# A minibinder against a MoaD/ThiS family protein

A phenylalanine in a loop near the C-terminus is the most distinctive residue of this site on a MoaD/ThiS family protein from Acidobacteriota bacterium. The site also takes in a partly hydrophobic patch of strands and loops, bordered by acidic side chains. All structures and binding effects described here were computed with a model, not measured.

Target sequence: MAARARIGAGIMISVRLPEPLRNGRPEVITMTAATLGEVIENLGIEDERDELYNFAVNGDLIVHGEKNVQLKSGDEIEIVVAFSGG

Starting minibinder, 94 residues: NRNPTGVRLTFDISGVKTLEELVALTDATIALVEAEKAVSADPAYVQSIIDELKEVKGDVEALIAAPEEEADKIVKKFNKHMGRVLWLMDRYNQ

The predicted pose of the binder on its target:
């Protein structure tokens, strides 16, 4: 199958980073990712660390199946810190 | 325009002292958001706020009932659901 070619075909998405994830990067970065799960892995927040965040794709909040959300070129991801209680 | 009336939806838990008070505040907030749904230009969006508030209520009720060793897991769910409520309300208010 041509999955490698599609993954490497310049699918570019933008990600708005909350302050704790910026690490000196700008508020908005670009990356290649086919799924929201890949964005999570690229940022190093997989497993229990992704529980610290919520995600919106193109202004739509993702409430189920976050890691499986499929992305397309030009998608805009917003990552928001979850509530901390204080 | 999701919010043609200019009504602000809020959920401020900073003054809450007990989990039972939090359930009551969440219920009161659901009632207010239900009222806004009836007049909103985007009732599906307002319903999404109600849905997440109901998840928050369920998390708080679970926290009341849960043994101590399960509390951390429930708090994490509460934090995610609460964050969703606040994000949706913030966007609605704009």
């Amino acid at each position: 199958m041509a999955a490698r070619a599609r993954i490497g075909a310049g699918i570019m998405i933008s990600v708005r980073l909350p302050e704790p994830l910026r690490n000196g990067r700008p508020e908005v970065i670009t990356m290649t990712a086919a799924t929201l799960g890949e964005v999570i892995e690229n940022l190093g927040i997989e497993d229990e660390r992704d529980e610290l965040y919520n995600f919106a794709v193109n202004g739509d909040l993702i409430v189920h199946g976050e890691k499986n959300v499929q992305l397309k070129s030009g998608d805009e991801i917003e990552i928001v810190v979850a509530f901390s209680g204080g | 325009n999701r919010n043609p009336t200019g009504v602000r939806l809020t959920f401020d838990i900073s003054g809450v002292k007990t989990l039972e008070e939090l359930v009551a505040l969440t219920d009161a907030t659901i009632a207010l958001v239900e009222a806004e749904k009836a007049v909103s230009a985007d009732p599906a969006y307002v319903q999404s706020i109600i849905d997440e508030l109901k998840e928050v209520k369920g998390d708080v009720e679970a926290l009341i009932a849960a043994p101590e060793e399960e509390a951390d897991k429930i708090v994490k769910k509460f934090n995610k659901h609460m964050g969703r409520v606040l994000w949706l309300m913030d966007r609605y208010n704009q």

The binder initially presented its third helix to the site. Its F78, N79, M82 and L86, with I13 from a loop, surrounded target F83. Binder R84, W87 and L88 lay against target L61, while binder K76, K80, R84 and R91 formed salt bridges to target glutamates. Each variant was made from the working design, the best so far, and compared with it. Substitutions always refer to the binder.

## 1. E52→K + F78→K

E52→K + F78→K was predicted to destabilize the complex severely, and no reliable pose emerged. Binder F78 had packed against target F83, whereas E52 only grazed target V63. Replacing an aromatic partner with a charge was the likelier cause, though the substitutions were not tested separately.

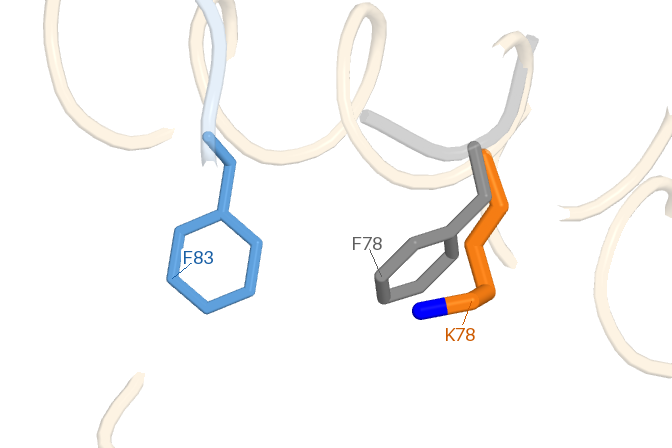
F78→K beside target F83, overlaid on the earlier pose, with the old side chain gray, the new one orange and target residues blue. Each close-up shows one of several predicted models, with close polar atoms joined by dashes; the text goes by what most predictions agree on, which may be fewer bonds.

## 2. E52→Q + R84→K + W87→Y

With E52→Q + R84→K + W87→Y, predicted affinity rose, and this became the working design. Tyrosine preserved tryptophan's packing on target A56, L61 and V80 and its hydrogen bond to target E78. Lysine still lay across target N54, L61 and V63 and bonded to the V63 backbone, but lacked arginine's hydrogen bond to N54 and salt bridge to target E66. Binder Q52 still brushed V63.

Nearby, binder K80 gained a hydrogen bond to N54, and binder R91 exchanged its salt bridge with E78 for packing and a backbone hydrogen bond at target G59. The smaller side chains may have let the helix settle better, but none could be credited alone.

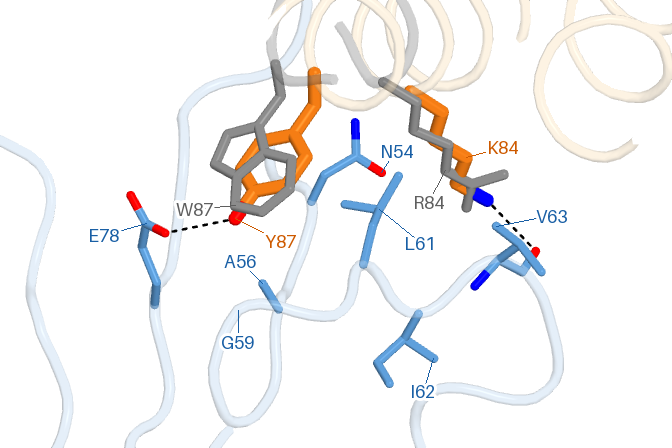
R84→K and W87→Y with target N54, A56, L61, V63 and E78.

## 3. Q52→N + K80→Y + K84→I

Q52→N + K80→Y + K84→I gave far weaker predicted binding and no dependable placement. Binder K80 had bonded to target N54 and the Y53 backbone and paired with E66. Tyrosine could not supply that charge, nor could isoleucine reproduce K84's hydrogen bond to the target V63 backbone. These losses probably outweighed the change at peripheral position 52.

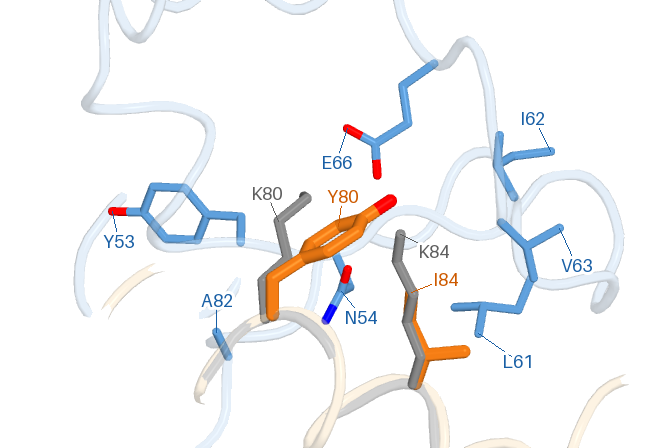
K80→Y and K84→I on the earlier pose, near target Y53, N54, V63 and E66.

## 4. Q52→A + M82→A + K84→R

The Q52→A + M82→A + K84→R variant was much less likely to bind, by the model, which could not place it with confidence. Arginine at 84 had been accommodated in the starting design, and position 52 made little contact. Suspicion therefore fell on M82→A, which removed most of a hydrophobic side chain adjoining target F83.

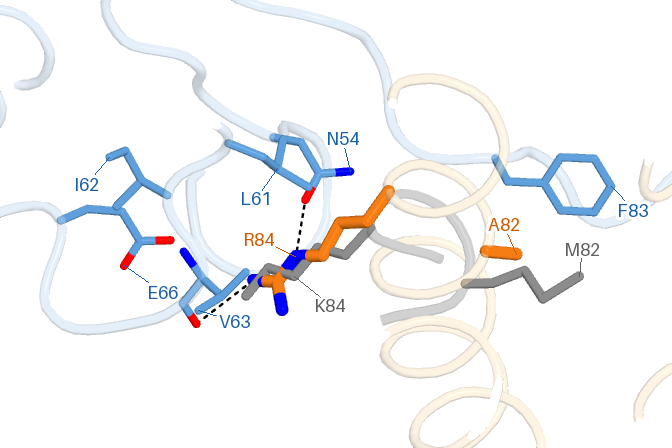
K84→R and M82→A with target N54, L61, V63, E66 and F83.

## 5. K77→R + N79→V + L88→D

For K77→R + N79→V + L88→D, predicted affinity fell steeply and the pose became uncertain. Binder K77 had no steady contact, but N79 had packed on target F83 and hydrogen-bonded to its backbone. Valine has no polar side-chain group and is less suited to helices, while aspartate put a charge where L88 had met target L61. Either could have been costly.

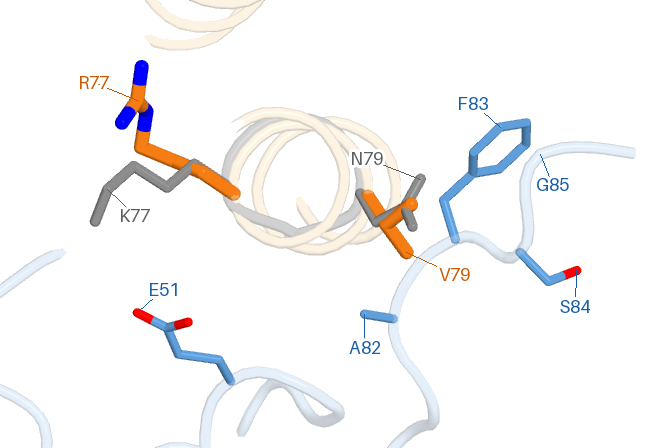
N79→V and K77→R on the earlier pose, with target E51, A82 and F83.

## 6. N79→Q + Y87→K + R91→F

N79→Q + Y87→K + R91→F proved far inferior by the score, leaving no trustworthy complex. Glutamine lengthened the reach of the amide beside target F83, lysine removed the ring covering target A56, L61 and V80, and phenylalanine could not repeat R91's bond to the target G59 backbone. With both ends of the interface altered, the cause remained open.

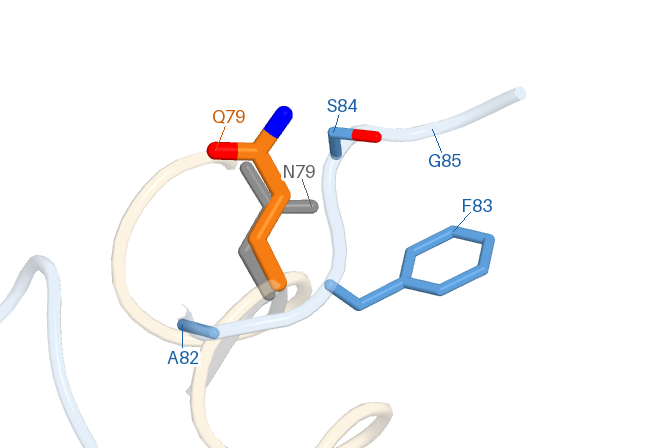
N79→Q on the earlier pose, beside target A82, F83, S84 and G85.

## 7. I13→L + F78→D

Predicted binding for I13→L + F78→D was weaker. Leucine packed on target F83 as isoleucine had, but aspartate at binder position 78 made no lasting contact. A short carboxylate is a poor partner for an aromatic ring, so the missing phenylalanine was the more plausible explanation.

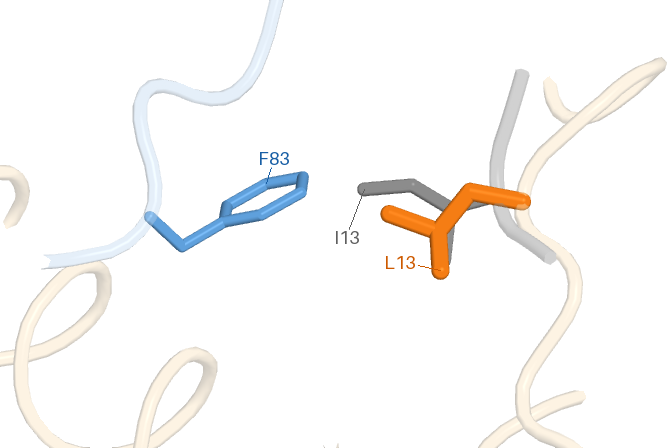
I13→L next to target F83.

## 8. K84→N + Y87→M

K84→N + Y87→M was predicted to destabilize the complex greatly, and no convincing pose remained. Asparagine lacks the long aliphatic stem that binder K84 had laid over target N54, L61 and V63. Methionine is hydrophobic but offers neither tyrosine's flat face nor its hydroxyl for target E78. Both substitutions may have thinned the cover over L61.

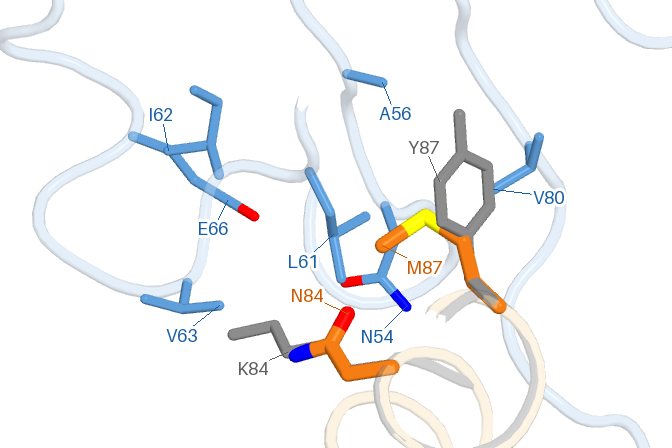
Y87→M and K84→N on the earlier pose, near target N54, A56, L61, V63 and V80.

## 9. K76→E + Y87→F

After K76→E + Y87→F, predicted affinity dropped sharply, with no reliable binding mode. Phenylalanine retained the ring but could not hydrogen-bond to target E78. Binder K76 had only skimmed target E48 and E51, yet a glutamate there could repel both. Either effect might have accounted for the decline.

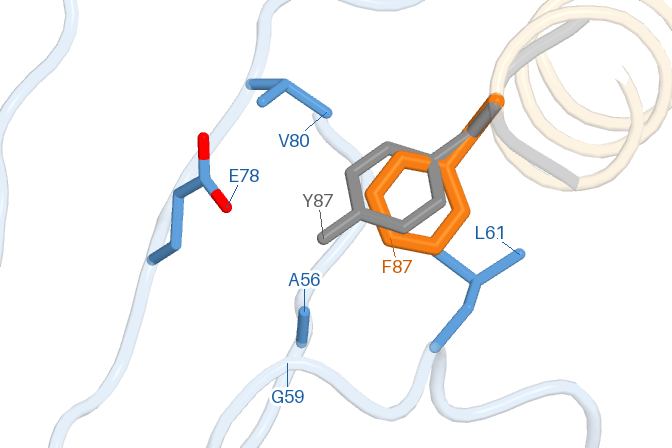
Y87→F on the earlier pose, with target A56, L61, E78 and V80.

## 10. R2→K + K77→G

R2→K + K77→G was inferior by the score. A faint contact between binder R2 and target D60 disappeared, and position 77 had no steady contact before or after. The contacts explained little, though glycine may have loosened the binding helix.

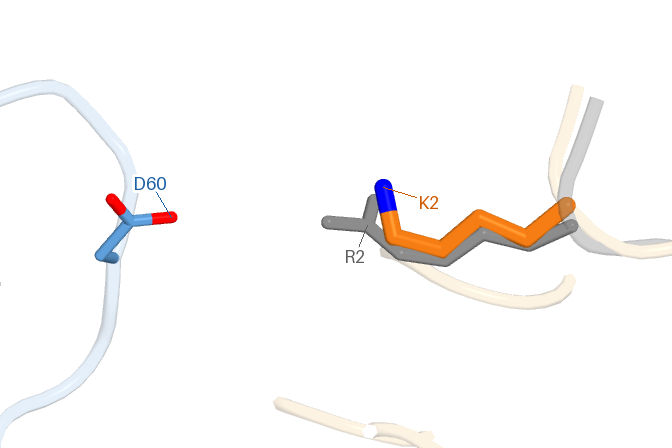
R2→K near target D60.

## 11. I13→R + N79→S + Y87→F

I13→R + N79→S + Y87→F left the design far less likely to bind, by the model, and without a settled pose. Arginine brought charge to the nonpolar surroundings of target F83, and serine shortened another of that residue's partners. The hydroxyl for target E78 was again absent, a recurring suspect but still not an isolated one.

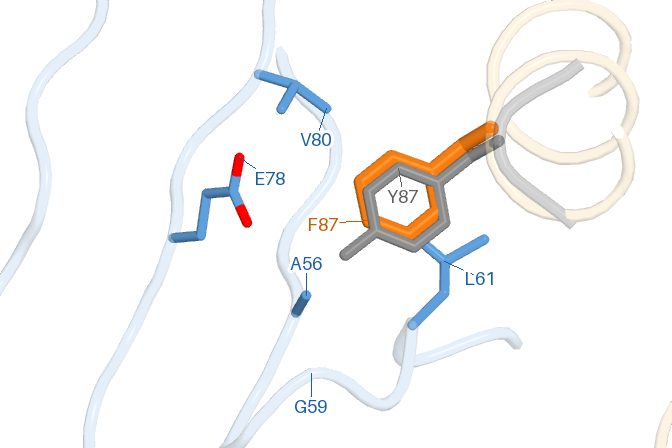
Y87→F with target A56, G59, L61, E78 and V80.

## 12. Q52→E + K76→N + K84→L

With Q52→E + K76→N + K84→L, predicted binding was much weaker, and the binder adopted a different pose. Binder N76 now hydrogen-bonded to target E41, while E52 and L84 had no persistent contacts. Leucine could not make lysine's bond to the target V63 backbone, and the net loss of positive charge may have disfavored the original, acid-rimmed site.

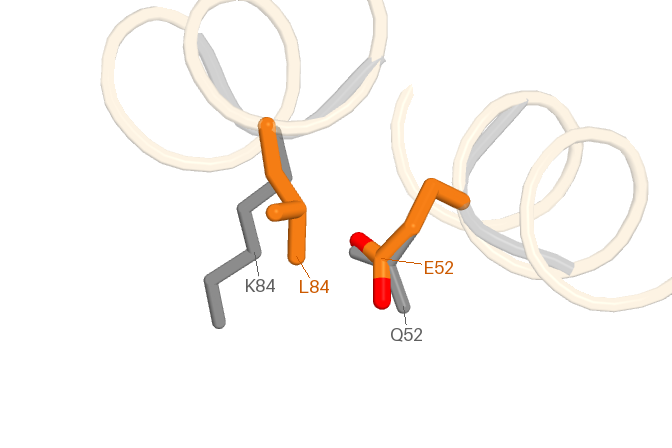
K84→L and Q52→E with the old binder overlaid on the new pose and no target residue close enough to draw.

## 13. F78→N + R91→K

F78→N + R91→K caused a large fall in predicted affinity, and the model found no secure pose. Asparagine replaced a hydrophobic neighbor of target F83 with a small polar one. Lysine kept the charge of binder R91, which had bonded to the target G59 backbone. The aromatic loss seemed more serious, in keeping with variants 1 and 7.

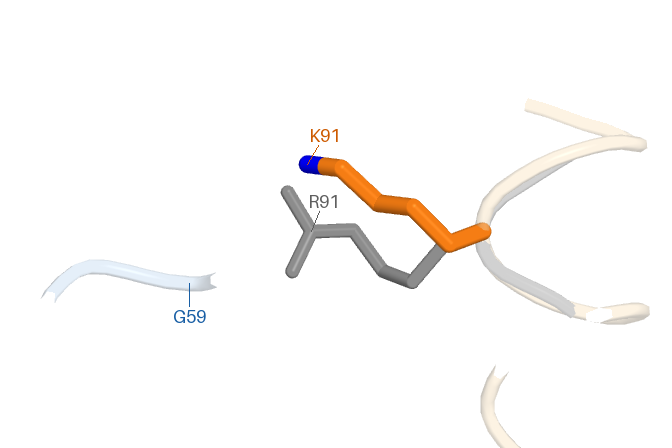
R91→K on the earlier pose, beside target G59.

## 14. V75→K + R91→K

V75→K + R91→K was predicted to stabilize the complex and was carried forward. Binder K91 only grazed target G59, without arginine's hydrogen bond, and position 75 had no steady contact in either form. The contacts did not explain the gain, although added positive charge might have suited the acidic site. That R91→K was tolerated here strengthened the case against F78→N in variant 13.

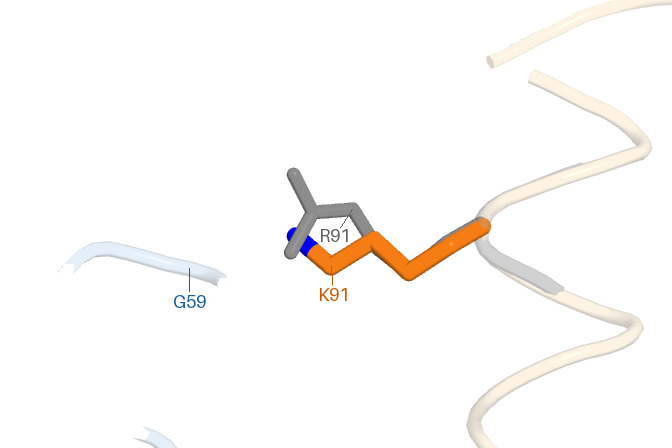
R91→K near target G59.

## 15. E36→Q + S48→L

Predicted binding for E36→Q + S48→L was stronger, making this the working design. Neither position, in the binder's first and second helices respectively, touched the target consistently before or after. Any benefit was presumably indirect: leucine favors helices more than serine does, and glutamine removed a negative charge.

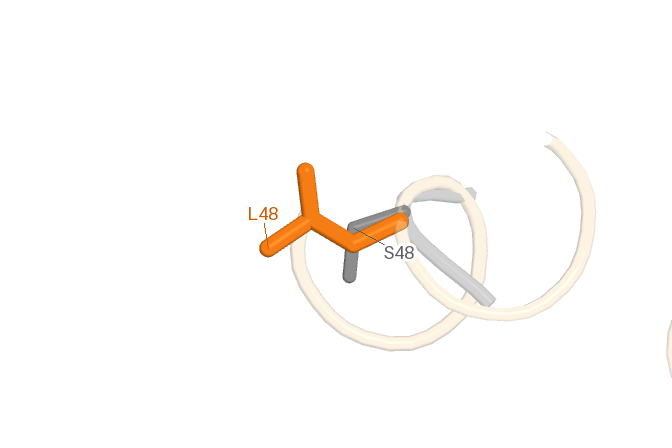
S48→L, with no target residue close enough to draw.

## 16. K80→Q + K84→Y + L88→S

K80→Q + K84→Y + L88→S scored as markedly inferior. Binder K80 had bonded to the backbones of target D50, Y53 and N54 and paired with E66; glutamine merely brushed D50 and N54. Tyrosine at 84 kept the packing but lost the bond to the target V63 backbone, and serine scarcely reached target L61. A new salt bridge from binder K76 to target E51 and packing of binder Y87 on target E78 evidently did not compensate.

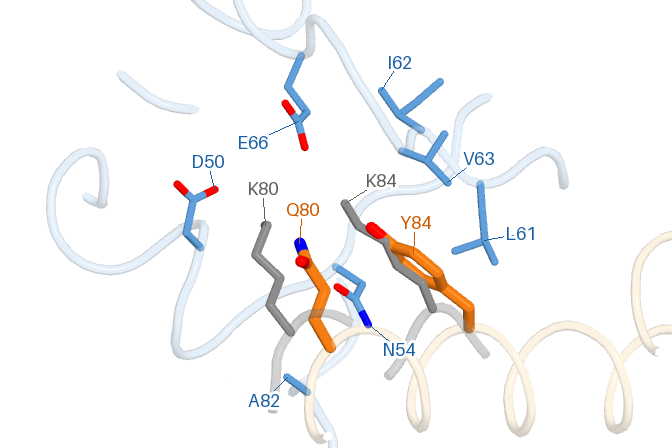
K84→Y and K80→Q with target D50, N54, L61, V63 and E66.

## 17. I13→Y + K91→N

I13→Y + K91→N lowered predicted affinity. Tyrosine still packed on target F83, and asparagine gained a hydrogen bond to the target G59 backbone, so the contacts gave no clear reason. Extra bulk at 13 or the loss of charge at 91 may have been responsible.

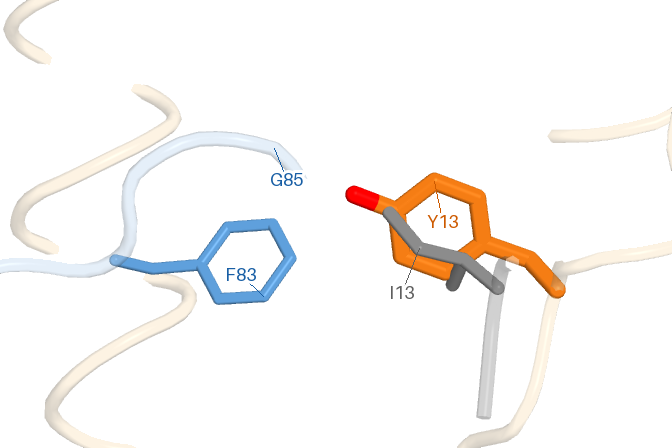
I13→Y beside target F83 and G85.

## 18. K80→F + L88→M

K80→F + L88→M was predicted to destabilize the complex strongly, and no credible pose was obtained. Methionine was a fairly conservative replacement for the leucine against target L61. Phenylalanine, however, could offer nothing like lysine's ammonium group to target E66 and the nearby backbone, making it the likelier cause.

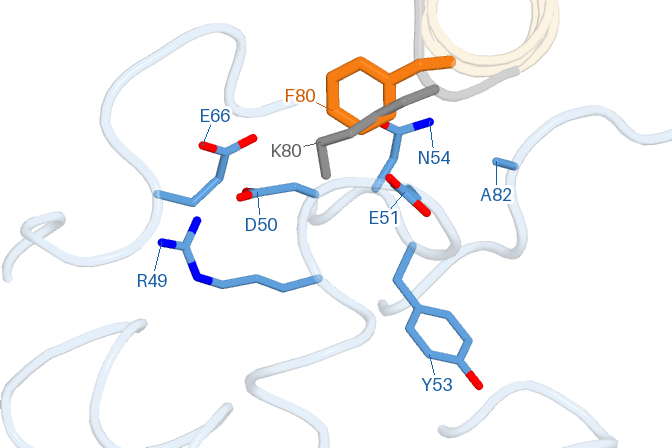
K80→F with target D50, E51, Y53, N54 and E66.

## The resulting design

Variant 15 was the best overall, with far stronger predicted binding than the start and a confidently modelled interface. It carried E36→Q + S48→L + E52→Q + V75→K + R84→K + W87→Y + R91→K.

Final sequence: NRNPTGVRLTFDISGVKTLEELVALTDATIALVEAQKAVSADPAYVQLIIDQLKEVKGDVEALIAAPEEEADKIKKKFNKHMGKVLYLMDKYNQ

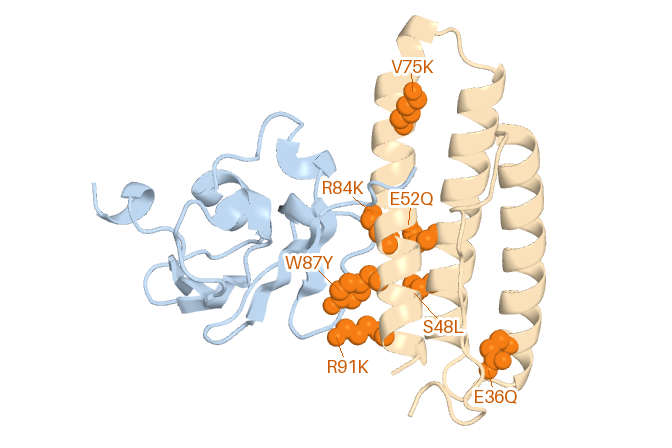
The final complex, with the target pale blue, the binder pale orange and side chains that differ from the start as orange spheres.

## What this target wants from a binder

The predictions favored a helix joining two hydrophobic contacts through a polar center, though every variant combined substitutions, so individual preferences remain inferences. Around target F83, they favored binder F78, I13, M82 and L86, with N79 bonding to the target backbone. Over target A56, L61 and V80, they favored an aromatic hydrogen-bond donor at 87 that reached target E78, tyrosine in the best design, with leucine at 88 against L61.

Between these patches, the model preferred lysine at 80, engaging target E66 and the backbone around Y53, and a long basic side chain at 84 that packed on L61 and bonded to the V63 backbone. Position 91 accepted lysine without a firm contact. The predictions argued against polar or truncated replacements in either hydrophobic patch, neutral residues at 80 or 84, and added negative charge facing the target's acidic rim.